The target was a DUF4369 domain-containing protein from Pedobacter: MKHFIYLFLLCISSFTSLAQSIKFTIQGSLKDTKKAKFAYLTTLSHQVPISSDKLLMVTPIKDGKFNFRGTFELDNNTYQHAAVFIEERGNISKEELISKFGQLILITDREKNFKHIILEDIDLVIAEPDQMKTSRIASGGKQTRILYEWFAALRSKNGKLLDFVRKFPDAQMSLDAVAEASSGISPLNQDKLEAAFGSPKELYTLLSERLKKSEKGMALRKKIYHIK

The starting design was an 81-residue minibinder: MEEEEEKEMNEFIQKLYKELIFIYNKLKKMKKTEKIEALLKLVERYLRWIIYLYLDPGATLKDYKDLYKDFKEDFEELAGA

Backbone model:
């Protein structure tokens, strides 16, 4: 039986690739600093298991501001999902966060809402620490903005995913979007899914030659065109 | 008032997610046939869609209701085939 995490990754795992790293500076400012004591940055999500390469940083909020600066090692991706959230406690562990992510509480608990981002240079303006989703990207966040366009395209359907890939043909996220759209298709739902999102072949054709020639792009092509 | 609308949305998301997780776990315990594998993949796809909507600051209650409707239609069609 295939695990949900295993099906999420479509590329052939290749450990001959050079490790890549990204530098990030994430800055936040708050209007209301009551009870906002600590800011957290994490790469933890619904993924299991917990590993030492998962990021969890904490910093005190001082004068309504906080800053995260560091370097993150990528495995086989060129971008990394992350989340920023505010808490009164400064001692929340990875294990506590995994417990919360594994429960429906984090999905439905608006008081514990986080701002989903891509790990990159980004400035956030936070009006309500209990409403982190409404935080504004004041500057930077190029990949984060592309991610939100991808989500909007998925929500909108009606050819919007084709428009998204056409707009960002050389973004790694577009390759991932095509891979996601290609998963979970069966003969019984194929016509419906392709009417909503476009066919995998249509989407793949829109990707840049650079992405098509990547290891992940070549593996995806084999899957989409049924090549052994 | 806005707080009450957000509470309604969060309750719907919780109900939706719990229902799909329940269905997934039931399917996982069944004998692996071609139909059961297809249903598992369908439920996995919709669970990811719920997460994508949850991460999207532009998502509304209607988006989740539409997703649930689409899931029900696809699931019934595949299960009845």

The site combined a hydrophobic stretch of target loop (L104, L106, I107) with a helical surface around F151, L154 and F197, bordered by the charged R155, K157, E180 and K192. The binder's second helix lay across it, flanked by the first and third. All structures and effects on binding described here are computational predictions, not measurements. Each variant was compared with its parent, the best design up to that point.

## Variant 1: Y17H/Y52G

Y17H/Y52G greatly reduced predicted binding, and no reliable complex emerged. In the parent, Y17 in the first helix had rested on target L104 and I107, while Y52 in the second had covered target F151 and L154 and hydrogen-bonded to E180. Glycine probably both emptied that space and weakened the helix.

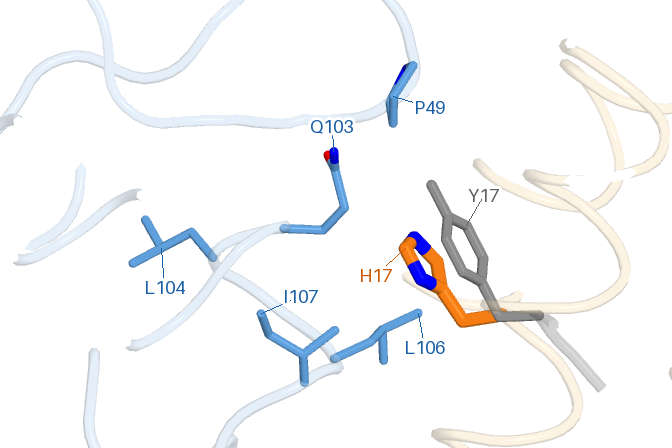
Y17H near target L104, L106 and I107, with the old side chain gray, the new one orange and target residues blue. These views use one predicted model apiece and draw its polar contacts as dashes; a bond that most other predictions lack is treated as absent in the text.

## Variant 2: N10S/Y17H

Predicted binding fell with N10S/Y17H. The shorter serine lost the hydrogen bond from N10 to the target's T108 backbone, and H17 traded target I107 for Q103 as the binder shifted. Since a complex still formed with H17, Y52G was the likelier cause of the previous collapse.

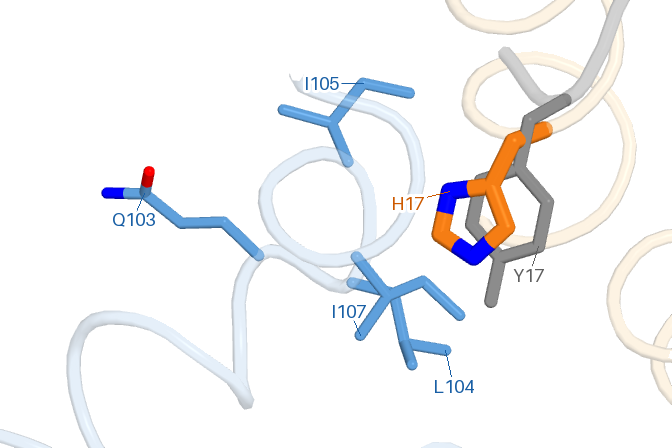
Y17H beside target Q103, L104 and I107.

## Variant 3: E44W/L53V

E44W/L53V, both in the second helix, reduced predicted binding. W44 found new contacts with target V48 and P49, but V53 no longer reached target R155, and binder D56 left target F151. Valine's short, branched side chain is poorly suited to helices and may have offset the added packing.

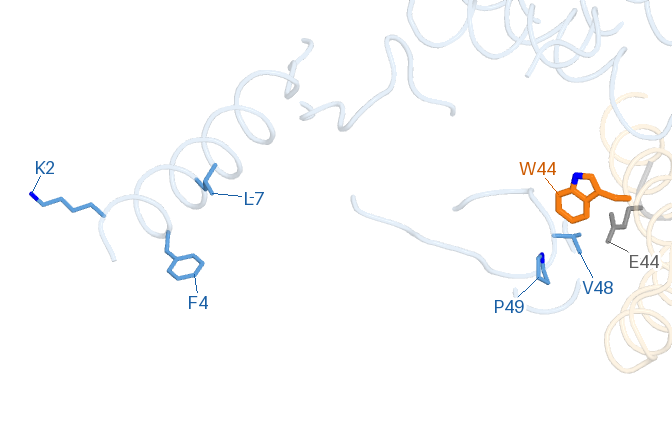
E44W with target V48 and P49.

## Variant 4: N10D/D70S

With N10D/D70S, predicted binding dropped sharply and the binder could not be placed with confidence. Aspartate lacks the amide hydrogen-bond donor that N10 could offer the target's T108 backbone, and serine could not keep the salt bridge from D70, in the third helix, to target K157. Either loss may have mattered.

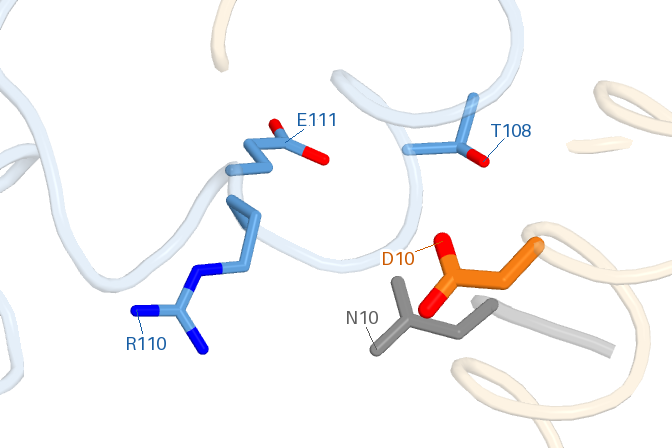
N10D near target T108, R110 and E111.

## Variant 5: Y52F/Y54F

Y52F/Y54F improved predicted binding and became the parent. Removing the two hydroxyls cost hydrogen bonds to target E180 and the L106 backbone, and the binder settled differently. F52 kept target L154 and E180 while adding H46 and W150; F54 lay against target I50, L104 and F114. These largely nonpolar surroundings may have suited plain aromatic rings better, though neither replacement was tested alone.

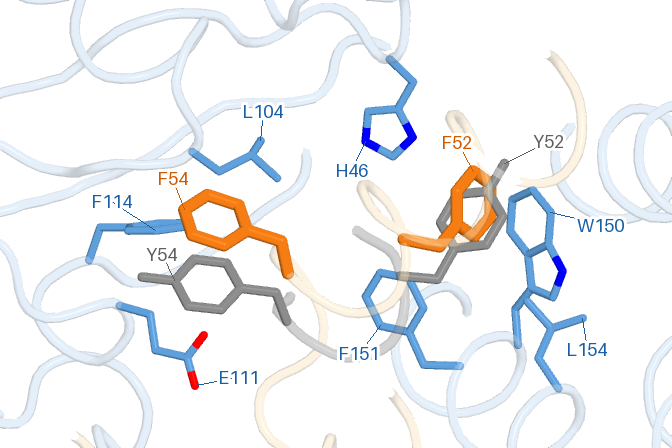
Y52F and Y54F among target H46, L104, F114, W150 and L154.

## Variant 6: K41L/D63W

Predicted binding was reduced by K41L/D63W. L41 only grazed target G184, as lysine had. In the third helix, W63 lay against target R155 and K157, where aspartate had made little contact. Losing a negative charge beside two basic residues may have cost more than the ring supplied.

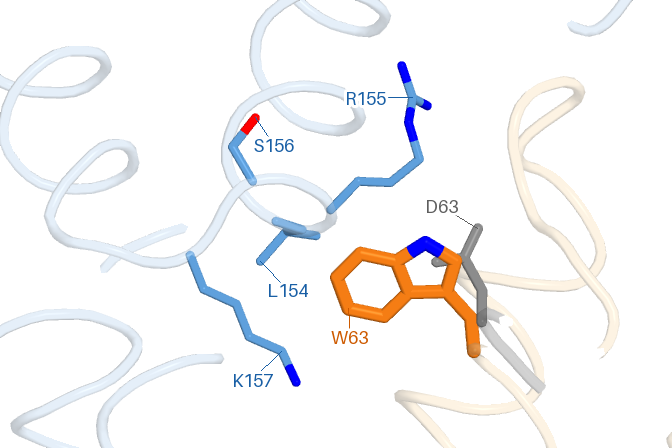
D63W beside target R155 and K157.

## Variant 7: E6Q/R48L

E6Q/R48L caused a large fall in predicted binding. Position 6 was peripheral before and after, whereas R48 in the second helix had formed a salt bridge with target E180 and a hydrogen bond with S183. Leucine still touched E180 but could make neither bond, and the binder moved. The loss of this polar anchor was the likelier cause.

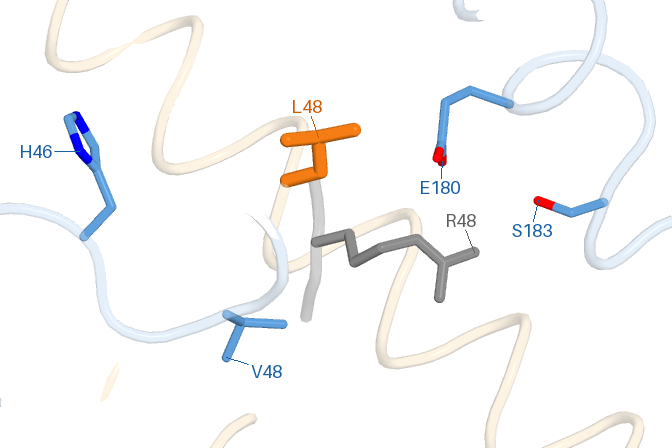
R48L near target E180 and S183.

## Variant 8: F54H/G58E/L78I

The triple replacement F54H/G58E/L78I lowered predicted binding. H54 left the hydrophobic contacts with target I50, L104 and F114 for I107 and E111, and the binder shifted. New hydrogen bonds to target I107 and K133 apparently did not compensate. I78 also lost target L188, while loop position 58 remained barely involved.

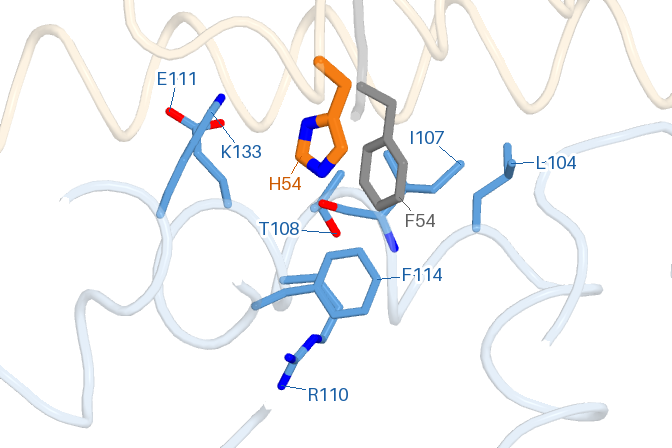
F54H among target L104, I107, E111, F114 and K133.

## Variant 9: A38Y/K41S/R45K

Predicted binding improved with A38Y/K41S/R45K, and all three second-helix replacements were carried forward. Y38 reached target S186 and P187, which alanine had not; proline rings often make good partners for aromatics. K45 kept arginine's hydrogen bonds to the target's E180 and S183 backbone and added a salt bridge to E180. S41 stayed marginal, so the other two seemed likelier contributors.

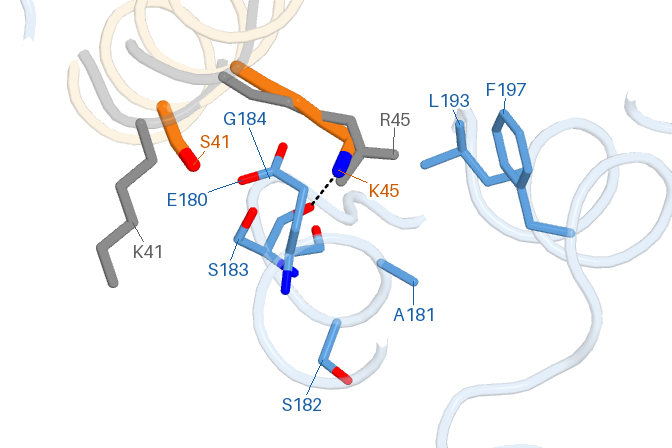
R45K and K41S near target E180, S183, G184 and L193.

## Variant 10: L53I/D56E

Though chemically conservative, L53I/D56E greatly reduced predicted binding. I53 lost leucine's light touch on target R155. In the loop after the second helix, E56 kept the salt bridge to R155 but exchanged target F151 for A152. Farther away, binder K45 lost its salt bridge to target E180. The longer acid or the branched isoleucine may have disturbed the helix's seating.

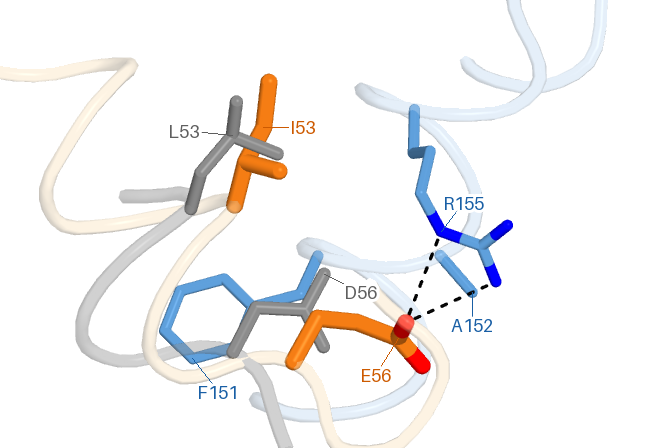
D56E and L53I with target F151, A152 and R155.

## Variant 11: M9Q/Q14V

M9Q/Q14V weakened predicted binding, and neither new side chain in the first helix held a target contact. M9 had only brushed target K133, but Q14 had hydrogen-bonded to the target backbone at Q103 and L104. Valine cannot do that, which plausibly explained the decline.

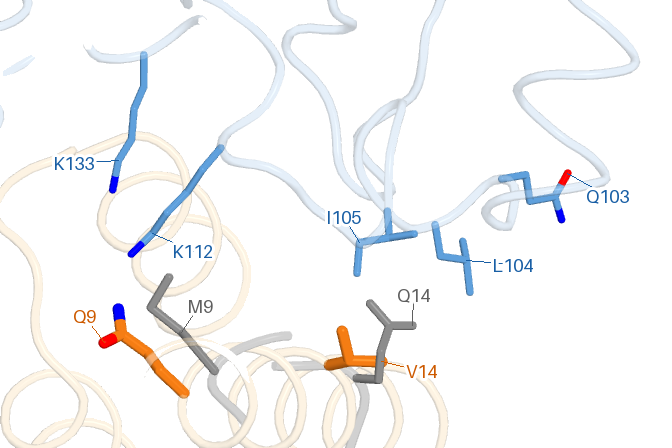
Q14V and M9Q near target Q103, L104 and K133.

## Variant 12: S41K/E77K

S41K/E77K left predicted binding essentially unchanged, and the parent was retained. Positions 41 and 77 made only glancing contact with target G184 and L188, respectively, before and after. Tolerance of the restored lysine suggested that K41S had contributed little to the earlier gain.

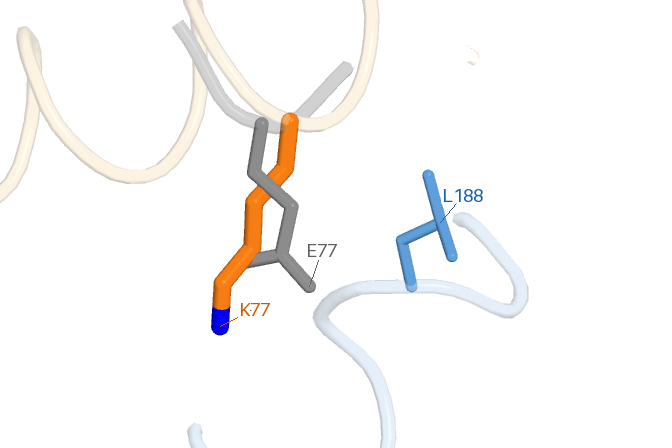
E77K beside target L188.

## Variant 13: L55N/G58E

L55N/G58E improved predicted binding, giving a new parent. At the end of the second helix, L55 had contacted target I50, F114 and H116, with a backbone hydrogen bond to H116. N55 hydrogen-bonded to H116 through its side chain and also touched target F151. E58 scarcely met target R155, so the amide's fit to histidine was the more visible explanation, although added charge near R155 could have helped.

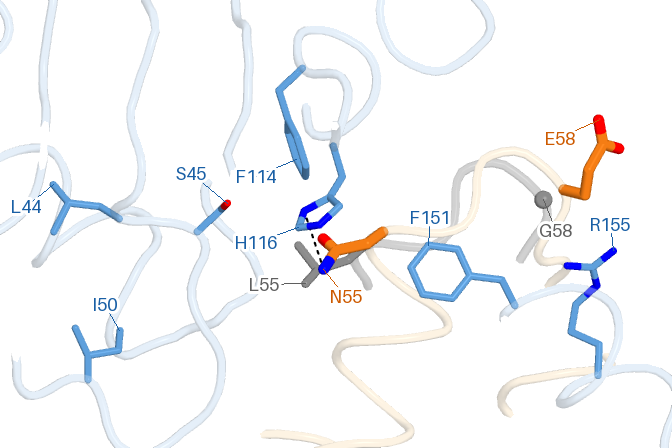
L55N and G58E with target H116, F151 and R155.

## Variant 14: W49D/F54W/N55A

Predicted binding declined with W49D/F54W/N55A. W49 had hydrogen-bonded to target E180 and rested on F197; aspartate instead put a negative charge beside E180, and binder K45 lost its salt bridge there. W54 kept most of phenylalanine's contacts, while A55 gave up the hydrogen bond to target H116. Charge repulsion was a plausible cause, but was not isolated.

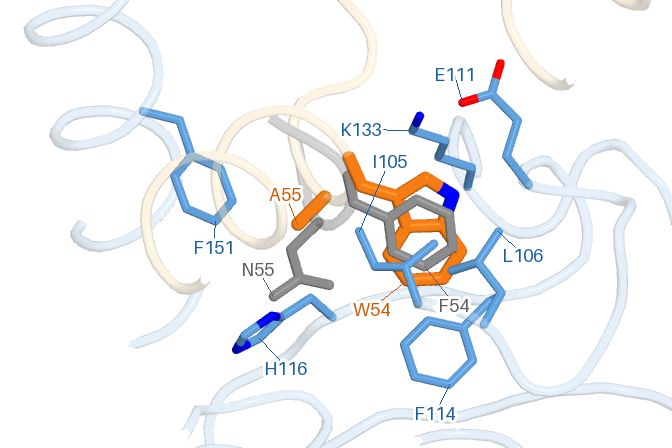
F54W and N55A near target L106, F114, H116 and F151.

## Variant 15: E6Y/W49L

E6Y/W49L made no appreciable difference to predicted binding and was not kept. Y6 touched target K112 just as glutamate had. L49 lost tryptophan's hydrogen bond to target E180 and its contact with F197, suggesting that the large ring was dispensable.

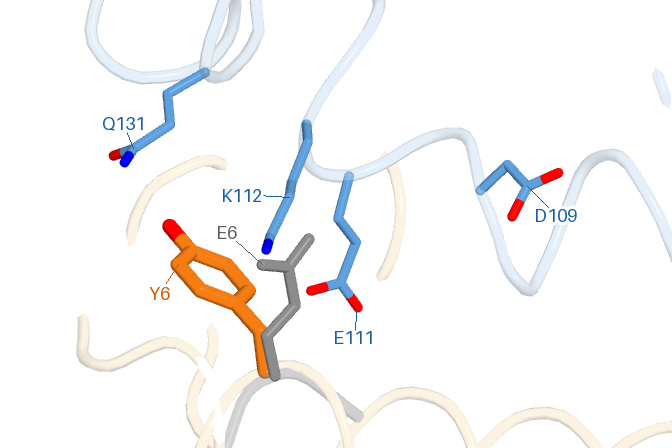
E6Y next to target K112.

## Variant 16: F52W/D70Y

F52W/D70Y reduced predicted binding. Despite its size, W52 kept only target F151 and L154, losing phenylalanine's contacts with W150 and E180, perhaps because it fitted the space poorly. Y70 lay against target K157 and K192 but sacrificed the salt bridge to K157.

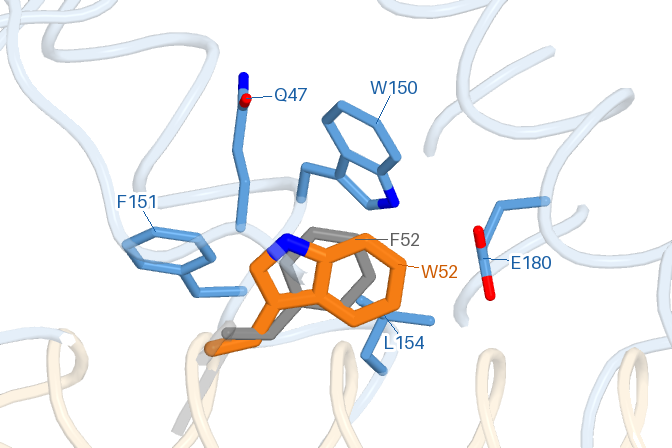
F52W among target W150, F151, L154 and E180.

## Variant 17: W49L/D74M

Predicted binding improved with W49L/D74M, and both were kept. This time L49 touched target F197. In the third helix, M74 replaced a salt bridge to target K192 with packing against N189, K192 and L193. Because W49L had been neutral alongside E6Y, the flexible, nonpolar methionine probably drove the gain, possibly in concert with leucine.

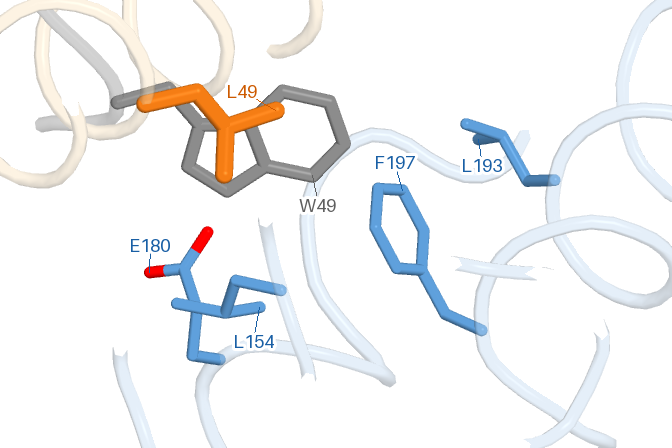
W49L near target L154, E180, L193 and F197.

## The resulting design

The best design carried A38Y/K41S/R45K/W49L/Y52F/Y54F/L55N/G58E/D74M. Its predicted binding was greatly improved over the start, with a confidently modelled interface.

Its sequence was: MEEEEEKEMNEFIQKLYKELIFIYNKLKKMKKTEKIEYLLSLVEKYLRLIIFLFNDPEATLKDYKDLYKDFKEMFEELAGA

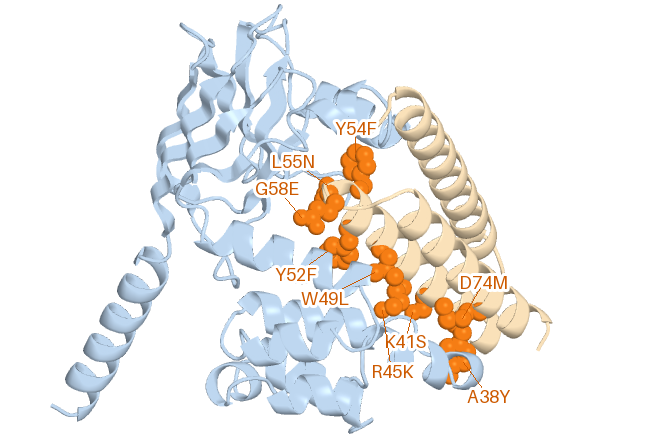
The final complex, with the target pale blue, the binder pale orange and side chains that differ from the start as orange spheres.

## What the target favored

The predictions favored a second helix with both aromatic and basic anchors. Phenylalanine at binder position 52 fitted target W150, F151 and L154, and another at 54 suited the loop around target I107. K45 and R48 engaged target E180 and S183, while N55 supplied a hydrogen bond to target H116.

Around this core, the models preferred acids at binder positions 56 and 70, facing target R155 and K157. They also favored tyrosine at 38 against target P187, methionine at 74 against target L193, and retention of N10, Q14 and Y17 along the target's L104–T108 loop. Binder position 49 accepted leucine or tryptophan, and 6, 41 and 77 appeared tolerant.

Variants with reduced predicted binding suggested avoiding an acid at 49, leucine at 48, glycine or tryptophan at 52, histidine or tryptophan at 54, tryptophan at 63, valine or isoleucine at 53, and a longer acid at 56. Every variant combined replacements, so these single-position preferences remain inferences.